Sequence changes in a nanobody designed against a gammaproteobacterial sterol-binding protein

The target is a sterol-binding protein from Gammaproteobacteria, or possibly one domain of it: MTTQELIDALIPAVDKFGGFPSSVKFKIGDASVIHVHNKEVVAEDKDASCTITMSLDTMKEIMAGETDAMSAVMEGDVEVEGDTSVAVSVQGLF

The starting binder is a nanobody, numbered sequentially rather than by an antibody scheme: QVQLQESGGGLVQPGGSLRLSCAASGFTIGDHDMYWVRQAPEKGLEWVSTILGYTGDTYYKDSVKGRFTVSRDNAKNTLYLQMNSLKPEDAAQYYCAAFIKEGKPHKAYRGQGTQVTVSS

This is the structural model for those sequences.
Amino acid sequence: MTTQELIDALIPAVDKFGGFPSSVKFKIGDASVIHVHNKEVVAEDKDASCTITMSLDTMKEIMAGETDAMSAVMEGDVEVEGDTSVAVSVQGLF
Amino acid sequence: QVQLQESGGGLVQPGGSLRLSCAASGFTIGDHDMYWVRQAPEKGLEWVSTILGYTGDTYYKDSVKGRFTVSRDNAKNTLYLQMNSLKPEDAAQYYCAAFIKEGKPHKAYRGQGTQVTVSS
């Protein structure tokens, strides 16, 4: 999946969720960096309250409902830096 | 040194109740988000519940919502999970966990777990 395909999937999910008042940065695979603040989803590497790092395969598993974000964090498949309470909110995104 | 010790597991009938405890040392639980996770045989770790350190807000996996309650006693530095209306699918090794800031990324700590068995 390309960065734009990830953004296209995230936009409706973030909108349905209600947005992120604390900013979140997703680092997915080798090249995709996606910043989310409120309902704005952009391909920018800028500061965020929480940075969430995972492989593309892990992101696909979460989007497909094969695992959840917090379970992936506990297994070490998702790394969290910064405000970890924001990561719990991401559990509700998918 | 950070340590987590779970206790309170056991054998219970369906519909029964158990209260799990997680005694923490080496850090103050009230300053950290605390988690309950579980693992059934031949399955991956499954998140169960979270209590946020600063706000005290609680979150639950949908399948346990309304049956499980996470709480803490900061004076005893102990996390609790009250489990009511237990079902066979709740049987697992239960662990408490915390992320402790020791660098980037945060390091996850968990205890040895306590076994919950649900059988008629």

All structures and effects on binding described here are computational predictions, not measurements.

The first variant changes the binder's aspartate 33 to leucine in CDR1, and it outperforms the starting design in silico. Asp33 hydrogen bonds to target Thr84, whereas Leu33 rests against Thr84 and Val88 on a target helix. Binder Tyr35 and His106 also gain hydrogen bonds to the backbones of target Met70 and Val80, respectively. The methyl groups of threonine and valine probably suit a hydrocarbon neighbor better than a charged one. This variant becomes the template, the best design so far, on which further changes are made.

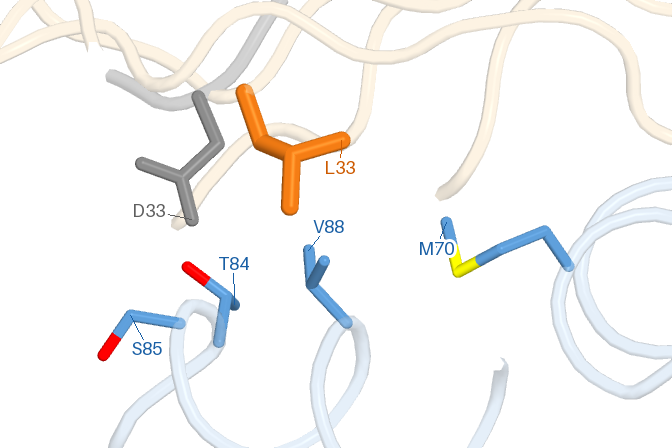
Aspartate 33 to leucine, with the old side chain gray, the new one orange and target Met70, Thr84, Ser85 and Val88 blue. Here and below, any dashes link polar atoms that lie close in one sampled model; some don't hold up in repeat predictions, and the text doesn't count them.

Changing phenylalanine 99 to glutamine in the binder's CDR3 is predicted to be harmful. Phe99 lies against target Val73, Val80 and Thr84, which Gln99 only grazes. A polar amide is likely a poor cover for this largely nonpolar patch. The template keeps Phe99.

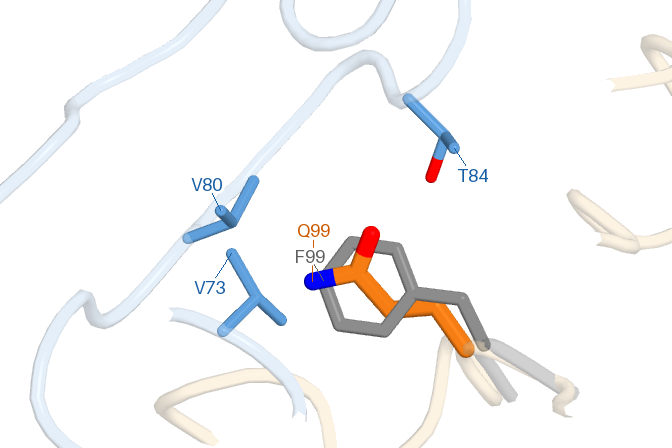
Phenylalanine 99 to glutamine, with target Val73, Val80 and Thr84.

In CDR2, tyrosine 59 to methionine is predicted to be harmless, but it brings no gain and is not adopted. Both side chains contact target Val88, suggesting that a flexible nonpolar chain serves here about as well as a ring.

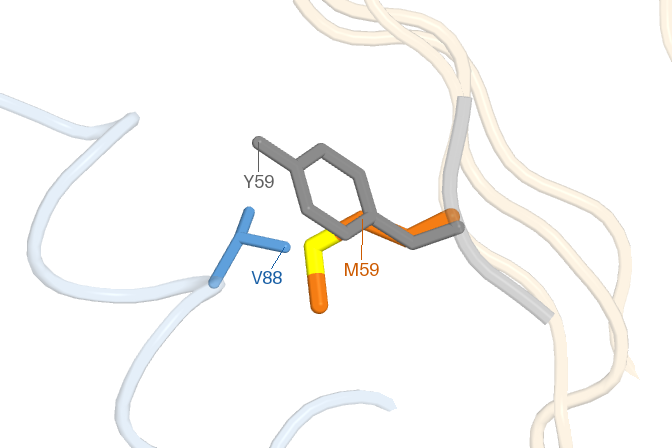
Tyrosine 59 to methionine, beside target Val88.

The variant changing leucine 52 to histidine, also in CDR2, underperforms the template by a wide margin in silico. Leu52 sits against target Ser85. With His52, the binder cannot be placed reliably on the target, so there are no contacts from which to explain the loss. Leu52 stays.

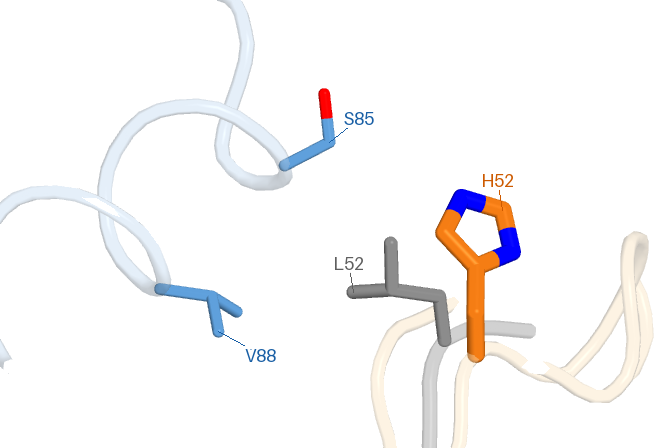
Leucine 52 to histidine, with target Ser85 and Val88.

Changing phenylalanine 99 to leucine in CDR3 is predicted to be very helpful. Leu99 keeps the contacts with target Val73 and Val80 and gives up the one with Thr84. Binder Tyr35 and Ala97 now meet target Met74, and Tyr35 hydrogen bonds to its backbone. Given the glutamine result, the site appears to need a hydrophobic side chain, and one smaller than phenylalanine may let its neighbors settle closer. Leu99 joins Leu33 in the template.

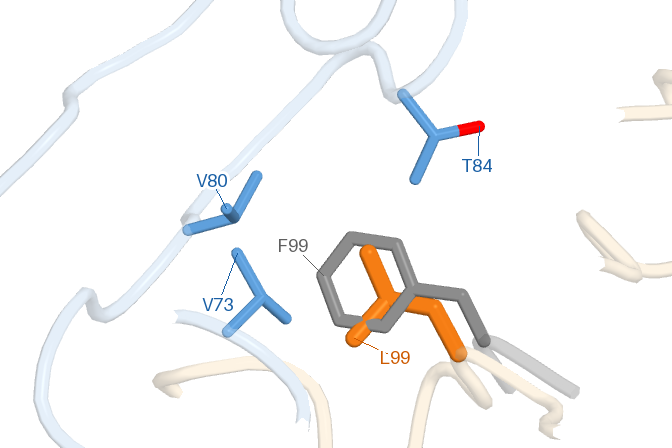
Phenylalanine 99 to leucine, with target Val73, Val80 and Thr84.

Further along CDR3, alanine 108 to proline performs on a par with the template in silico. Either residue touches target Val73, and the loss of contact between binder Ala97 and target Met74 has no evident cost. The loop seems to accept the rigid residue without benefiting, and Ala108 is retained.

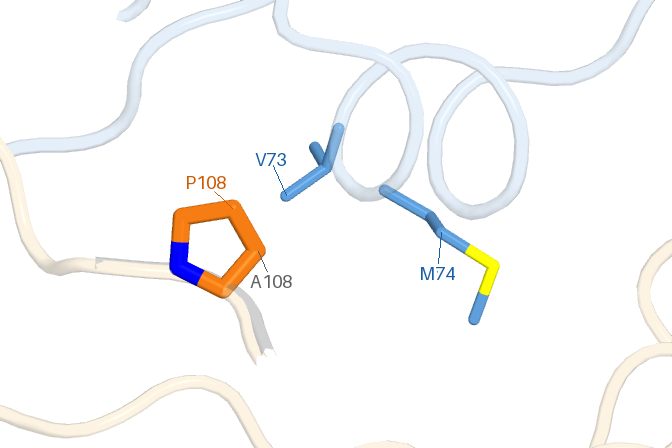
Alanine 108 to proline, with target Val73 and Met74.

The CDR1 change of leucine 33 to isoleucine is predicted to be harmful. In the current template Leu33 reaches target Met70 as well as Thr84 and Val88, but Ile33 misses Met70. Isoleucine is similarly hydrophobic but branches closer to the backbone, so shape and reach probably matter alongside polarity. The change is dropped.

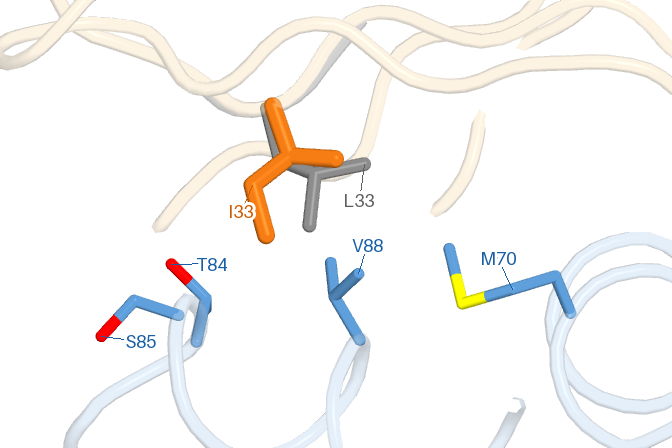
Leucine 33 to isoleucine, with target Met70, Thr84, Ser85 and Val88.

Changing tyrosine 35 to methionine in CDR1 is predicted to be harmless. Met35 still lies against target Met70 and Met74 but lacks the tyrosine's hydrogen bonds to their backbones. Those bonds may be dispensable, or a new backbone hydrogen bond between binder Leu45 and target Ser71 may offset them. With no net gain, the template keeps Tyr35.

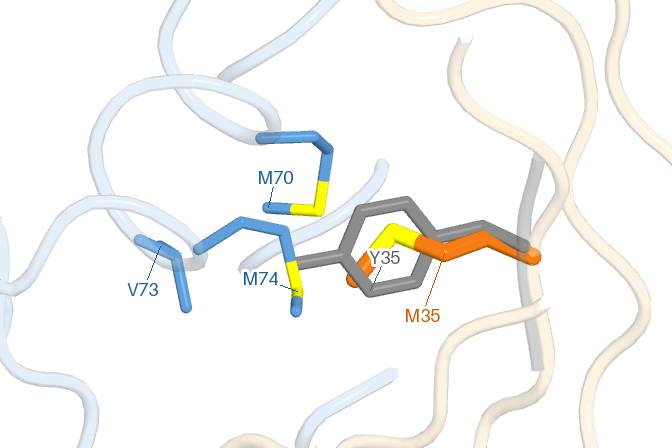
Tyrosine 35 to methionine, with target Met70, Val73 and Met74.

In CDR2, leucine 52 to asparagine is predicted to be very harmful. Leu52 covers target Ser85 and Val88 in this template, while Asn52 makes no lasting contact with the target. Binder Tyr35 also loses its hydrogen bonds to the target backbone. The amide probably cannot replace leucine's nonpolar fit against the helix, and it is not carried forward.

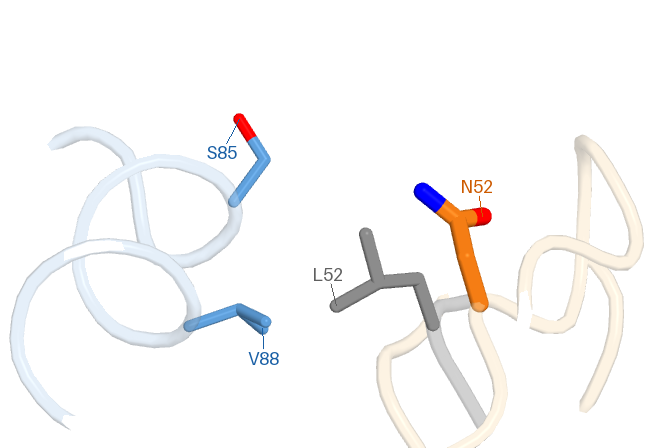
Leucine 52 to asparagine, with target Ser85 and Val88.

A variant pairing glycine 30 to arginine with leucine 33 to aspartate, both in CDR1, greatly underperforms in silico. Neither Gly30 nor Arg30 engages the target consistently. Asp33 trades leucine's packing against target Met70, Thr84 and Val88 for a hydrogen bond to Thr84. The contacts point to position 33, although this variant cannot separate the changes. Neither is kept.

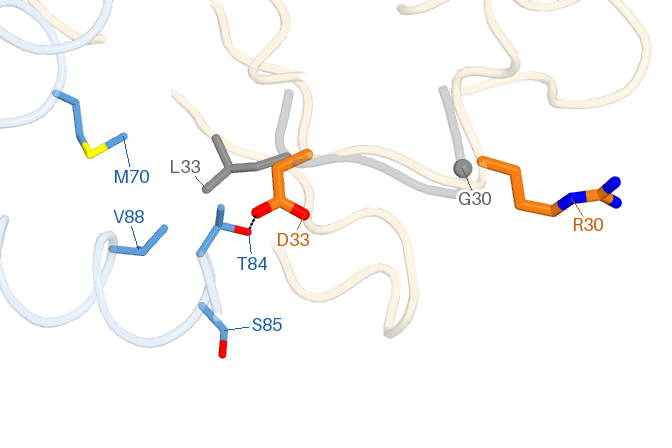
Leucine 33 to aspartate and glycine 30 to arginine, with target Met70, Thr84, Ser85 and Val88.

Leucine 52 to histidine, now made on the template carrying Leu99, is again predicted to be very harmful. This time His52 is seen touching and hydrogen bonding to target Ser85, but leucine's contact with Val88 is gone. As with asparagine, a polar side chain seems a poor substitute on this helix, even when it finds a partner. The template is unchanged.

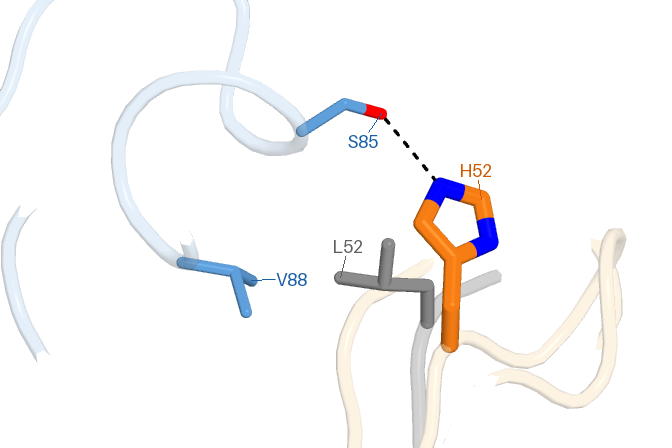
Leucine 52 to histidine, beside target Ser85 and Val88.

Combining leucine 33 to aspartate with histidine 106 to tyrosine in CDR3 gives a variant that underperforms severely in silico. Tyr106 preserves histidine's main-chain pairing with target Val80, its hydrogen bond to the Gly82 backbone and its contact with Thr84, while other packing shifts from Val80 to Glu81 and Gly82. Asp33 again forfeits leucine's nonpolar contacts, making it the likelier cause. Both changes are discarded.

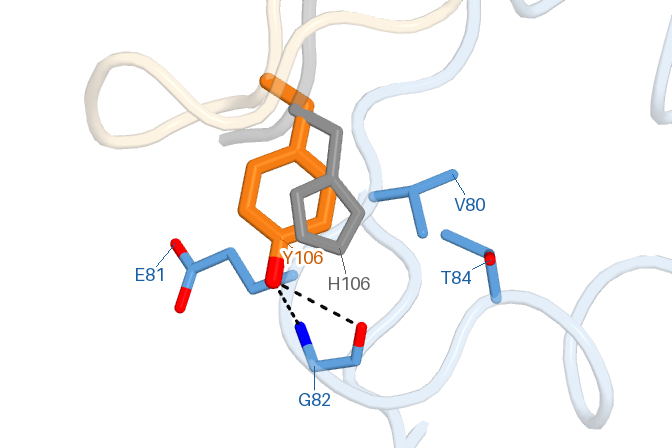
Histidine 106 to tyrosine, with target Val80, Glu81, Gly82 and Thr84.

On its own, leucine 33 to aspartate is predicted to be very harmful. Asp33 holds only its hydrogen bond to target Thr84. Binder Tyr35 loses its bonds to the backbones of target Met70 and Met74, and binder Val37 parts from Met74. This change is thus enough to produce a loss like those of the paired variants, probably by placing a charge against a nonpolar surface. Leu33 remains.

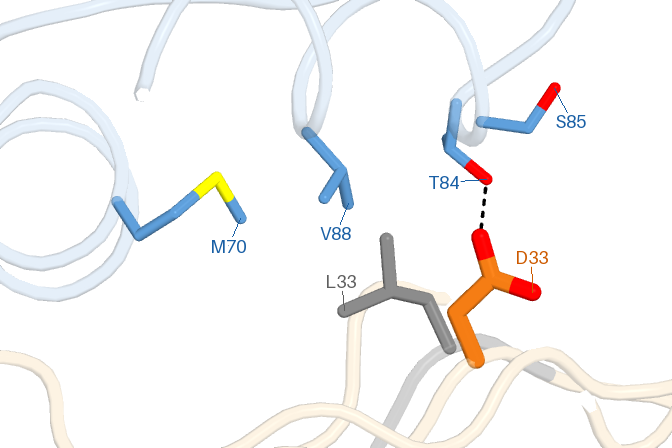
Leucine 33 to aspartate, with target Met70, Thr84, Ser85 and Val88.

A variant with tyrosine 59 to phenylalanine in CDR2 and histidine 106 to lysine in CDR3 underperforms in silico. Phe59 maintains the contact with target Val88. Lys106 keeps the main-chain bond to target Val80 and the contact with Thr84, but loses the packing against Val80 and the bond to Gly82. A new salt bridge between binder Lys104 and target Glu81 does not make up the deficit. Lysine may fit less well than a flat ring, though its effect is not isolated. Neither change is adopted.

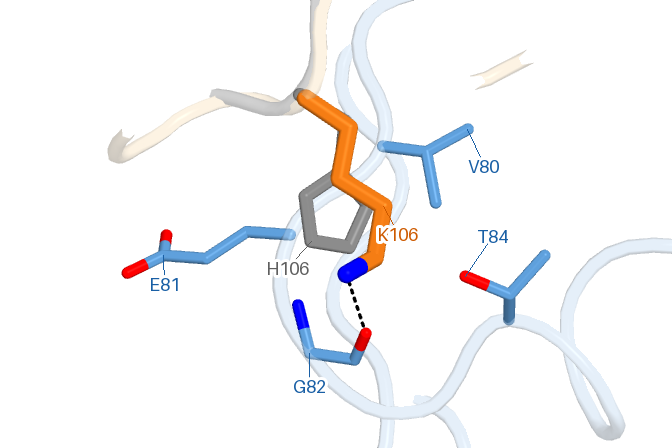
Histidine 106 to lysine, with target Val80, Glu81, Gly82 and Thr84.

Together, leucine 33 to aspartate and histidine 106 to phenylalanine are predicted to be very harmful. Phe106 still pairs with the backbone of target Val80 and touches Thr84, but lacks histidine's packing against Val80 and its bond to Gly82. Asp33 shows the same loss of packing as it does alone, which could account for the whole result. The template stands.

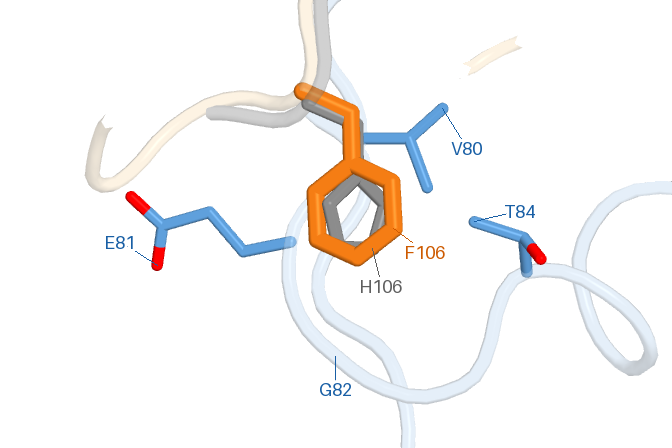
Histidine 106 to phenylalanine, with target Val80, Glu81, Gly82 and Thr84.

A variant with tyrosine 35 to serine in CDR1 and tyrosine 54 to glycine in CDR2 outperforms the template in silico. Ser35 only brushes target Met70 and Met74, giving up the tyrosine's packing and hydrogen bonds, and position 54 has no stable target contact before or after. Binder Leu45 gains a backbone hydrogen bond to target Ser71, but that bond also appears in variants that fare badly. Binder Val37, Leu45 and Ala108 all lose some packing. The contacts do not explain the gain, and neither change can be credited alone. Both enter the template.

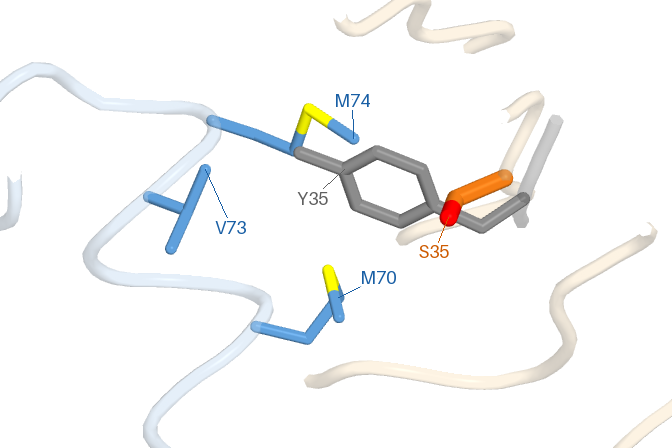
Tyrosine 35 to serine, with target Met70, Val73 and Met74.

On this template, tyrosine 59 to phenylalanine is predicted to be harmless. Either ring leans on target Val88, so the hydroxyl appears to contribute little. Tyr59 is retained.

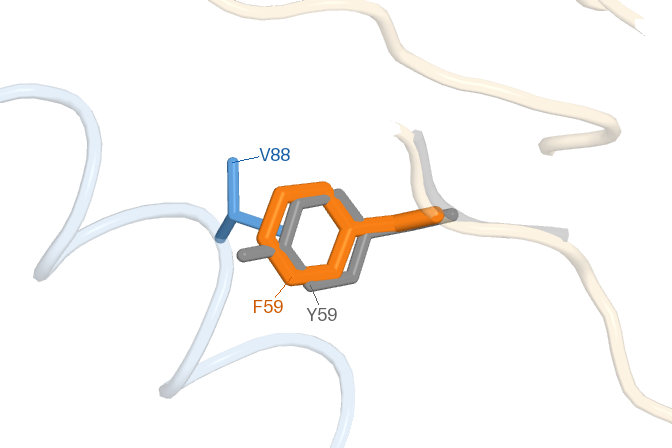
Tyrosine 59 to phenylalanine, beside target Val88.

Histidine 106 to phenylalanine, made alone, roughly matches the template in silico and is not adopted. Phe106 keeps the main-chain bond to target Val80 and lies across Val80, Glu81, Gly82 and Thr84, which may compensate for the lost hydrogen bond to Gly82. The tolerance of Phe59 and Phe106 suggests that Lys106 and Asp33 drive the losses in their respective pairs, although the template differs.

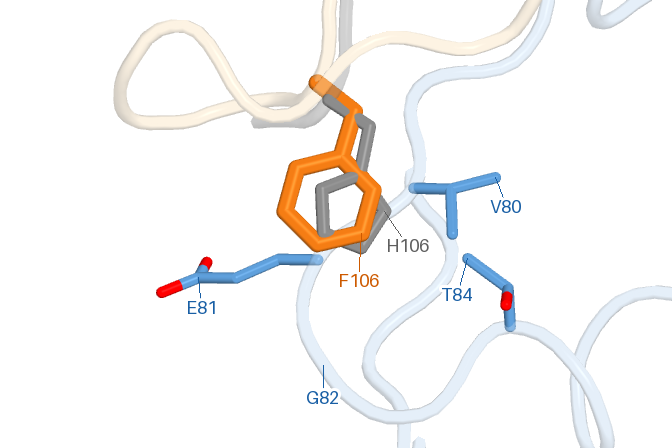
Histidine 106 to phenylalanine, beside target Val80, Glu81, Gly82 and Thr84.

The best design overall carries aspartate 33 to leucine, tyrosine 35 to serine, tyrosine 54 to glycine and phenylalanine 99 to leucine. It far outperforms the starting design in silico, and its interface is predicted with confidence.

Its sequence is: QVQLQESGGGLVQPGGSLRLSCAASGFTIGDHLMSWVRQAPEKGLEWVSTILGGTGDTYYKDSVKGRFTVSRDNAKNTLYLQMNSLKPEDAAQYYCAALIKEGKPHKAYRGQGTQVTVSS

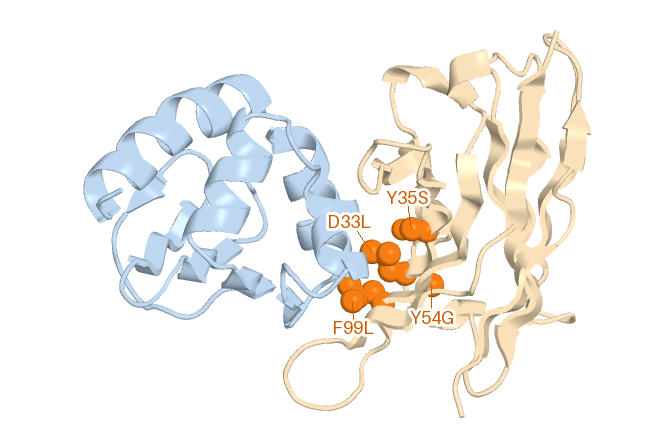
The whole final complex, with the target pale blue, the binder pale orange and side chains that differ from the start as orange spheres.

Against this target, the predictions favor well-fitted nonpolar side chains, with leucine the best of those tried at binder positions 33, 52 and 99. Leu33 spans target Met70, Thr84 and Val88, Leu52 rests on target Ser85, and Leu99 covers target Val73 and Val80. Binder position 106 pairs with the target strand at Val80 through its main chain and accepts either histidine or phenylalanine. Position 59 meets target Val88 about equally well with tyrosine, phenylalanine or methionine. The binder's framework residues Leu45 and Trp47 add packing and backbone hydrogen bonds around target Ser71, although no variant tests them. Tyrosines at 35 and 54 are not needed, and serine and glycine there are favored as a pair.

The predictions disfavor aspartate or isoleucine at 33, histidine or asparagine at 52, glutamine or the bulkier phenylalanine at 99, and probably lysine at 106. Above all, they argue against giving up nonpolar packing on the target helix bearing Thr84, Ser85 and Val88 in exchange for a hydrogen bond.